Fitting a nanobody to a T9SS sorting domain

This site poses a mixed chemical problem: hydrophobic side chains lie among lysines and an arginine, beside a loop with exposed backbone. A binder has to cover the greasy parts without leaving charges or hydrogen-bonding groups stranded. The target is a T9SS type A sorting domain-containing protein from Bacteroidales.

Target sequence: MKHILLTSALSLIALLSSASTTGVPESGWESVKSDVQDTRMVVKEPEIEIRTAPLLIVVSTSQQVRIKIFSILGRLVSDATLQPGTSRLSLDSHGVYIVKAGTLTCKVAI

Starting nanobody: QVQLQESGGGLVQAGGSLRLSCAASGNTYGIDFLGWYRQAPGKEREFVAAIFDGGITNYADSVKGRFTISRDNAKNTVYLQMNSLKPEDTAVYYCASESFDYWGQGTQVTVSS

The two are predicted to dock like this:
């Protein structure tokens, strides 16, 4: 009971801590299955589209892509790798942000 | 680990020009932003100008039209061309990477009347 339970608890806690890294908002990106309505096109390229709406950035990509979102002052707001498909990110504040998607970089207003 | 080194500061008369440099060395892979900030005595550090990967730039309103930020990727160096300098531009100028993980030690700019 004593040693086995303790060992299991420690392993579980470590695993949960690693897996959940808790509450650190994973990027906050959500995969979506259908088109996101009422968005403005910002970037239209063969392999990637970036659209915006108030407090929202939407990325559609045909390939895995790393996305970084910066405030205009250089603070990193999000750093995530998106899978093929459409993903959306809700932001807390209106404003101008810089989006780097693979080799593409653009300025967006949300 | 990245090291940032500023240079090019000095004393200049109002209306003059200076060019600051920020040289990045070490493991510079994945740095997508470099920015200039300044701090005058008794004031908080304030944003001046930034350049992102892809060449997108941003400027504080107080320096727009007078300052120009640029980069030389072959040298891992970002420049701040400062024209039409005013006494109010007197400060220590710092270079920083994204999310302010790395800072230089600063270079003094003094603009006399």
């Amino acid at each position: 009971m004593k040693h086995i339970l303790l060992t299991s608890a420690l392993s579980l806690i470590a695993l949960l801590s690693s897996a959940s890294t808790t509450g650190v908002p994973e990027s906050g990106w959500e995969s979506v299955k259908s088109d996101v309505q009422d968005t403005r096109m910002v970037v239209k390229e063969p392999e990637i589209e970036i659209r915006t709406a108030p407090l929202l950035i939407v990325v559609s990509t045909s390939q895995q892509v790393r996305i970084k979102i910066f405030s205009i002052l250089g603070r990193l707001v999000s750093d995530a790798t998106l899978q093929p498909g459409t993903s959306r990110l809700s932001l807390d504040s209106h404003g101008v942000y810089i989006v780097k998607a693979g080799t593409l970089t653009c300025k967006v207003a949300i | 680990q990245v090291q940032l080194q500023e240079s090019g500061g000095g004393l200049v008369q109002a209306g003059g020009s200076l060019r600051l440099s920020c040289a990045a060395s070490g493991n510079t892979y994945g740095i997508d932003f470099l920015g200039w900030y300044r701090q005058a005595p008794g004031k908080e550090r304030e944003f001046v100008a930034a350049i992102f990967d892809g060449g997108i730039t941003n400027y504080a309103d107080s320096v727009k039209g007078r300052f120009t930020i640029s980069r030389d990727n072959a040298k891992n160096t970002v420049y701040l061309q400062m024209n039409s300098l005013k006494p109010e531009d007197t400060a220590v100028y710092y270079c920083a990477s994204e999310s302010f993980d790395y800072w230089g030690q600063g270079t003094q700019v003094t603009v006399s009347s």

All structures and binding effects here are computed, not measured, and could be mistaken. Numbering runs sequentially along each chain, with no antibody scheme. Every swap is in the binder, and each candidate is compared with the parent, the best design so far.

The first candidate is F33P+D53L. In CDR1, Phe33 rests on target Leu73 and Gly74; in CDR2, Asp53 salt-bridges target Lys100 and hydrogen-bonds through its backbone to Thr105. The pair is predicted to hurt binding badly, and no reliable pose emerges. Proline may distort the loop and leucine cannot pair with lysine, but their effects can't be separated.

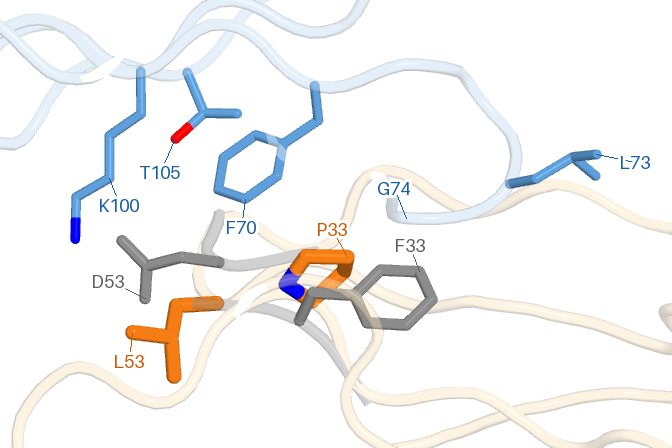
F33P+D53L laid onto the parent's pose near target Leu73, Gly74 and Lys100, with old side chains gray, new ones orange and target residues blue. These views use one predicted model apiece and draw its polar contacts as dashes; the discussion ignores those that don't recur across predictions.

Next is S99G in CDR3, where Ser99 hydrogen-bonds to the backbone of target Gly74 and Leu76. If it is introduced, predicted binding stays about the same. Glycine only grazes those residues, but binder Phe100 picks up target Arg75, perhaps in compensation.

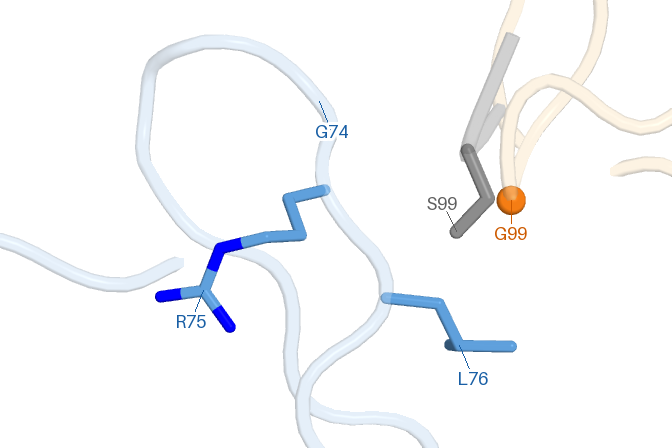
S99G beside target Gly74, Arg75 and Leu76.

Y29S replaces a CDR1 tyrosine with no lasting target contact. Predicted affinity stays put. Serine makes no steady contact either, and the salt bridge from binder Glu98 to target Lys68 disappears at no apparent cost.

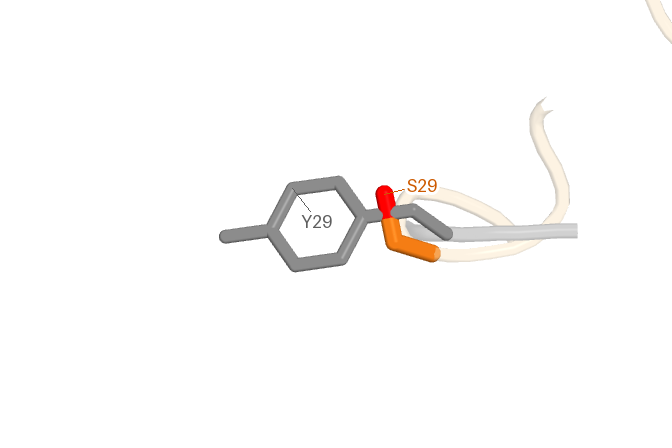
Y29S, with no target residue close enough to draw.

N58D+S99G pairs the glycine swap with one at CDR2's Asn58, which lies against target Ile72 and hydrogen-bonds to its backbone. The modelled grip is far looser than before, with no dependable pose. Since S99G alone is neutral, suspicion falls on the aspartate.

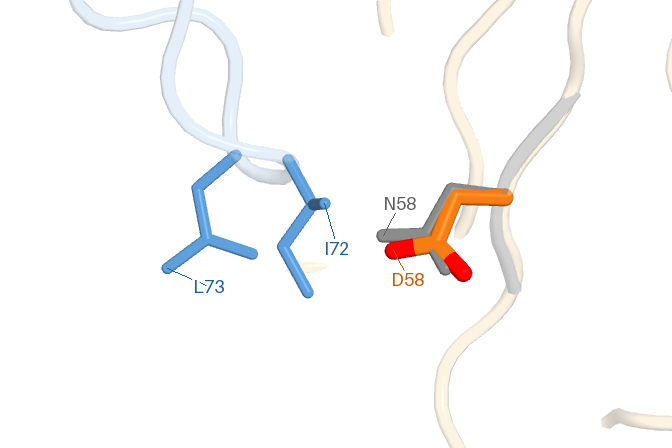
N58D from this candidate, laid onto the parent's pose by target Ile72 and Leu73.

Y29S+F33M changes the noncontacting Tyr29 along with Phe33, the ring on target Leu73 and Gly74. We'd expect binding stronger than the parent's, so this becomes the new parent. Met33 keeps only Gly74, and the binder's Gly30, Phe52 and Glu98 lose links to target Lys68, Ile72 and Lys68, respectively. The contacts don't explain the gain. Y29S alone is neutral, but F33M is never tested alone, so the credit stays with the pair.

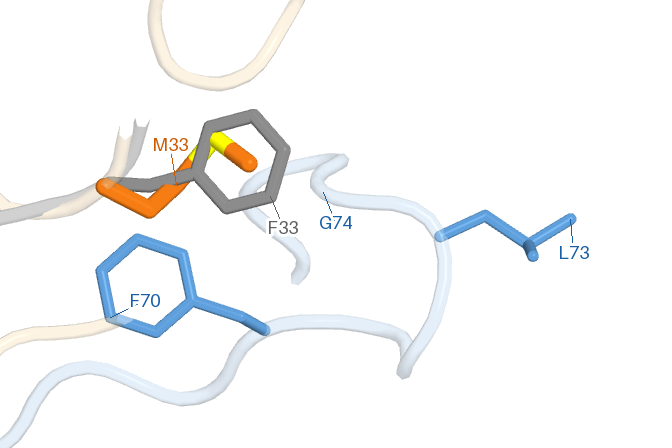
F33M near target Phe70, Leu73 and Gly74.

N58D by itself alters the asparagine bonded to target Ile72's backbone. It is computed to hurt binding severely. Asp58 still touches Ile72 and even salt-bridges target Lys107, but the hydrogen bond goes, and binder Phe52 leaves target Gly74. Asparagine can donate a hydrogen bond to a backbone carbonyl and aspartate cannot, a loss the new charge pair apparently fails to cover.

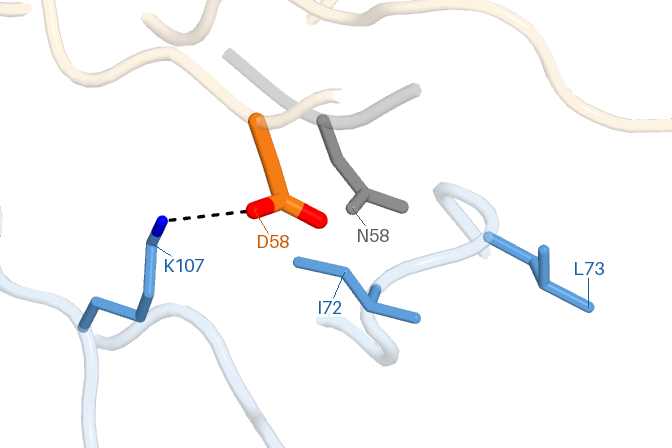
N58D with target Ile72, Leu73 and Lys107.

M33N replaces the methionine lying against target Gly74. With this swap, binding is predicted to weaken sharply, and no trustworthy pose is found. A short polar amide probably suits this spot less than phenylalanine or methionine does.

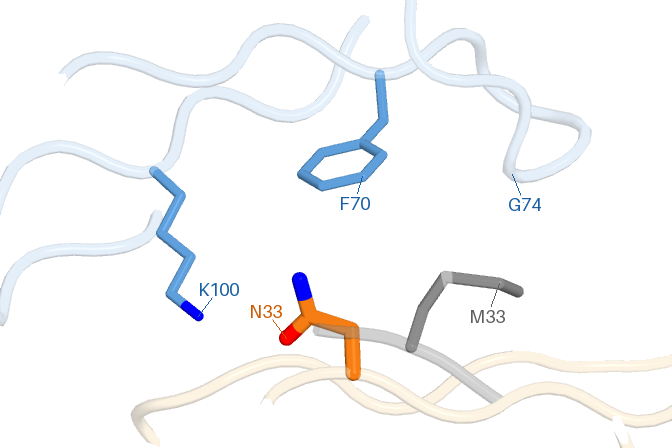
M33N near target Phe70, Gly74 and Lys100.

S99G returns on the current parent, again replacing the serine bonded to target Gly74 and Leu76. Predicted affinity increases, and the swap is carried forward. Gly99 itself hardly meets the target, but binder Gly30 regains its backbone bond to Lys68, Met33 reaches target Phe70, and Phe52 recovers Ile72. Glycine may let the loops settle better around Met33, which would explain why the same swap is neutral in the starting design.

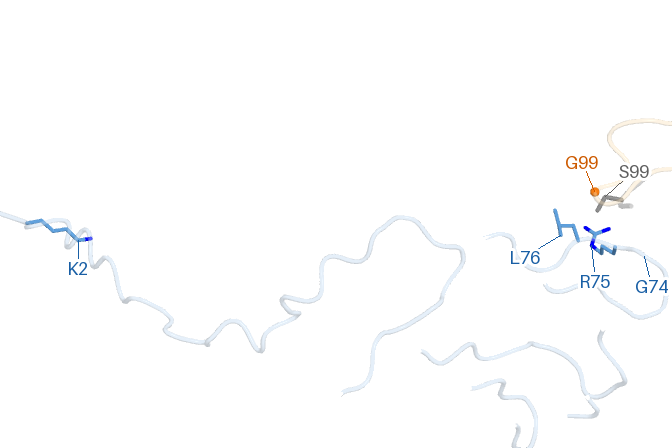
S99G among target Lys2, Gly74, Arg75 and Leu76.

I56D alters the CDR2 isoleucine that covers target Ile98, Thr105, Cys106 and Lys107. The predicted grip is much looser, and the pose becomes uncertain. Despite the nearby lysine, this patch seems to want a hydrocarbon cover, and burying a carboxylate is costly.

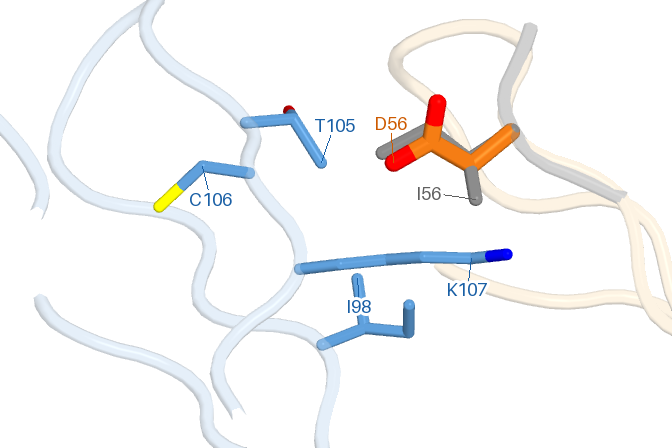
I56D laid onto the parent's pose against target Ile98, Thr105, Cys106 and Lys107.

F52M+T57Q changes Phe52, which spans target Phe70, Ile72, Gly74 and Ile98, and Thr57, which just brushes target Lys107. We'd expect far weaker binding than the parent's. No convincing pose forms, and this candidate alone can't assign the blame.

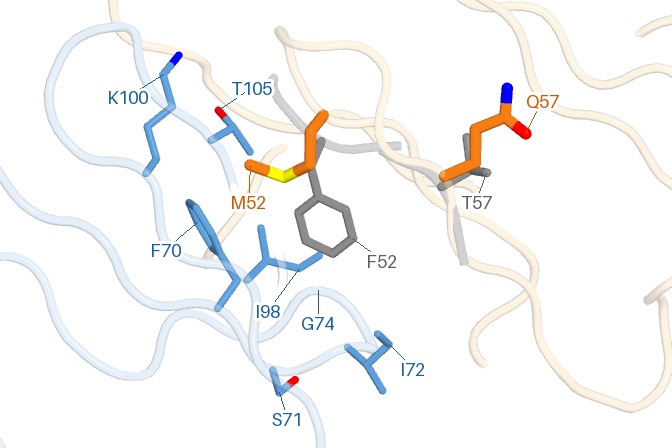
F52M+T57Q near target Phe70, Ile72, Gly74 and Ile98.

F52M alone takes the ring off that same hydrophobic cluster. It hurts predicted binding heavily, again without a reliable pose, so it is enough to account for the previous result. Methionine is greasy too, but probably lacks the broad, rigid face needed here.

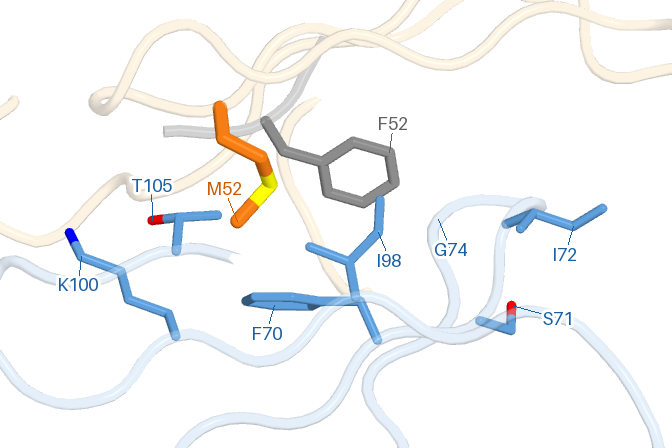
F52M facing target Phe70, Ile72, Gly74 and Ile98.

T57I replaces the threonine at the fringe of target Lys107. If it goes in, modelled binding stays about the same. Ile57 has no steady target contact, suggesting that this position contributes little.

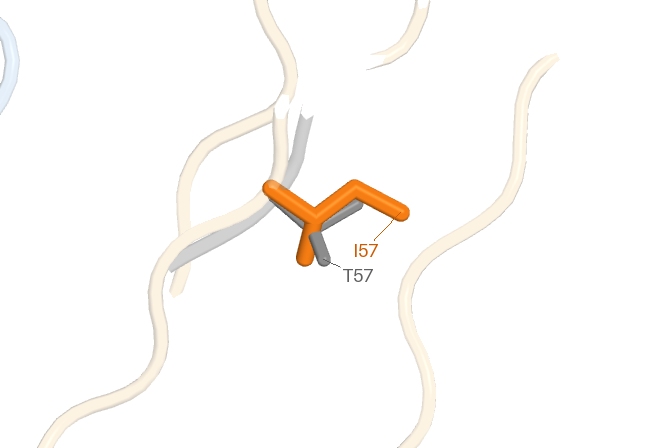
T57I with the old binder laid onto the new pose, and no target residue close enough to draw.

D53H replaces the aspartate that salt-bridges target Lys100 and bonds to Thr105. Affinity is expected to stay put. His53 loses the salt bridge but still lies along Lys100, reaches target Thr103, and hydrogen-bonds to Thr105 through both side chain and backbone. That looks like an even trade, and the parent keeps aspartate.

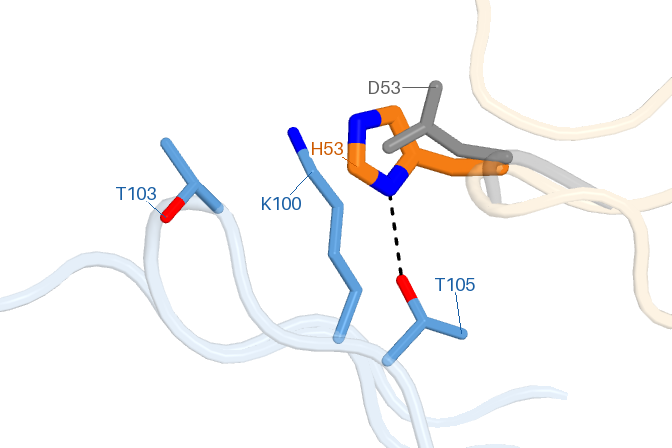
D53H with the old binder laid onto the new pose, by target Lys100, Thr103 and Thr105.

G54Y+F100M changes Gly54, which skims target Thr105, and binder Phe100, which leans on target Gly74 and Arg75. The computed grip is far looser, with no credible pose. Tyrosine could crowd the CDR2 turn, or the lost ring could matter; neither swap is isolated.

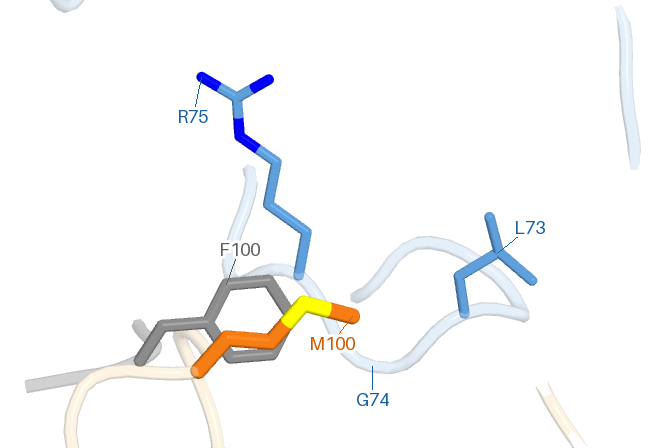
F100M beside target Leu73, Gly74 and Arg75.

G55D+G99S changes Gly55, which has no lasting target contact, and Gly99, which grazes target Gly74 and Leu76. We'd expect much weaker binding than the parent's. Asp55 finds no partner. Ser99 restores its hydrogen bonds, but the contacts that binder Gly30, Met33 and Phe52 gained with glycine vanish. Undoing S99G plausibly explains part of the drop, and aspartate may also strain the turn.

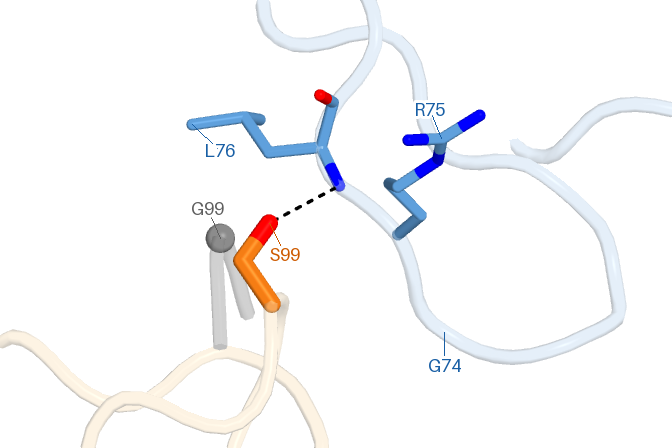
G99S next to target Gly74, Arg75 and Leu76.

L34M changes a CDR1 leucine with no steady target contact. It is predicted to help binding and joins the parent. Met34 stays off the target too, while binder Asp53 now bonds to target Thr105 by side chain instead of backbone, and Glu98 leaves target Phe70. These shifts don't clearly explain the gain; altered packing within the nanobody is one possibility.

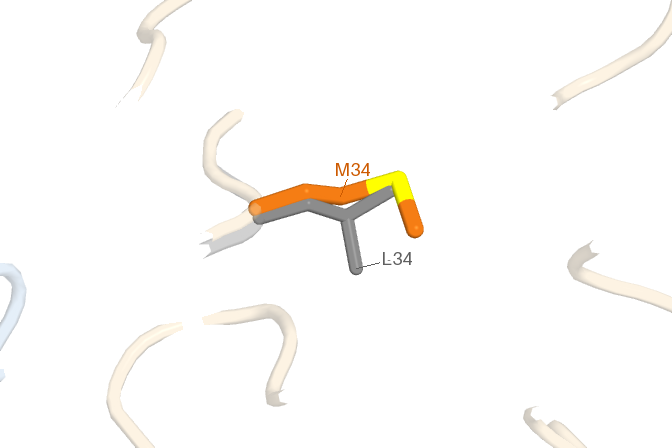
L34M, with no target residue close enough to draw.

G54R+G99P replaces Gly54, at the edge of target Thr105, and Gly99, in light contact with target Phe70 and the Gly74 to Leu76 stretch. With both introduced, predicted binding weakens drastically and no secure pose remains. Arginine brings bulk and positive charge toward a lysine-rich face, while proline restricts the backbone, so either could be responsible.

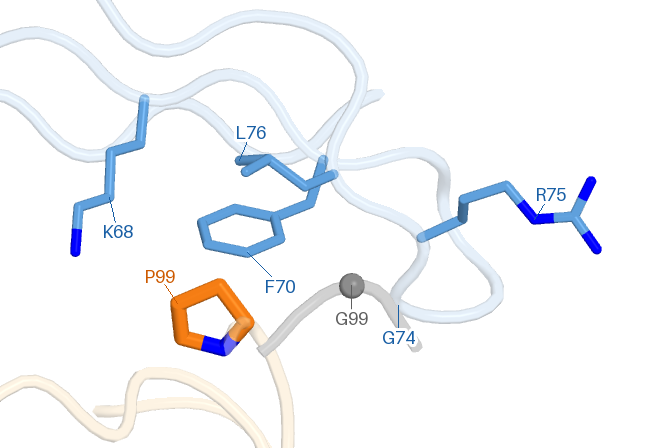
G99P near target Lys68, Phe70, Gly74, Arg75 and Leu76.

The best design overall is Y29S+F33M+L34M+S99G, with a confidently modelled interface and predicted binding far better than the start's.

Final sequence: QVQLQESGGGLVQAGGSLRLSCAASGNTSGIDMMGWYRQAPGKEREFVAAIFDGGITNYADSVKGRFTISRDNAKNTVYLQMNSLKPEDTAVYYCASEGFDYWGQGTQVTVSS

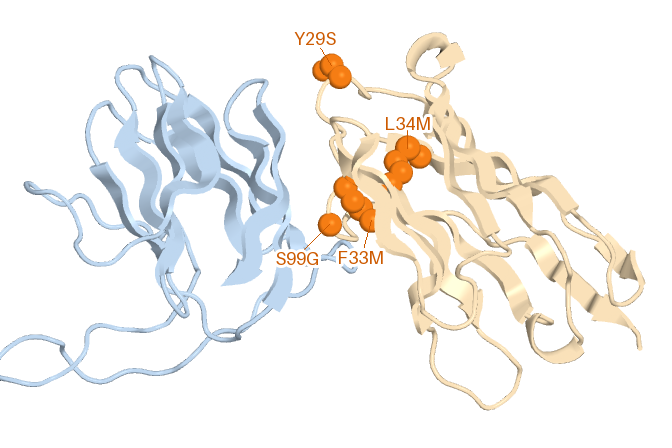
The final complex, with the target pale blue, the binder pale orange and side chains that differ from the start as orange spheres.

For this target, the predictions favor a hydrophobic center: an aromatic ring at binder position 52 over target Phe70, Ile72, Gly74 and Ile98, an aliphatic side chain at 56 against target Ile98, Cys106 and Lys107, and methionine at 33 on Phe70 and Gly74. Position 58 wants a neutral hydrogen-bond donor for Ile72's backbone. Alongside Ser29 and Met33, glycine is preferred at 99 and methionine at 34.

Around that center, binder Asp32 pairs with target Lys68 and Lys100, Glu98 with Lys68, and framework Tyr37 and Phe47 hold target Leu73, though none is tested by a swap. Binder Phe100 covers target Gly74 and Arg75. Position 53 accepts aspartate or histidine, and 29 and 57 show some tolerance.

The predictions argue against aspartate at 56 or 58, asparagine at 33, and losing the ring at 52. Proline at 33 or 99 and replacements for Gly54 or Gly55 are also suspect, though seen only in pairs. Above all, a nearby lysine is not reason enough to add an acid where it costs hydrophobic cover or a backbone hydrogen bond.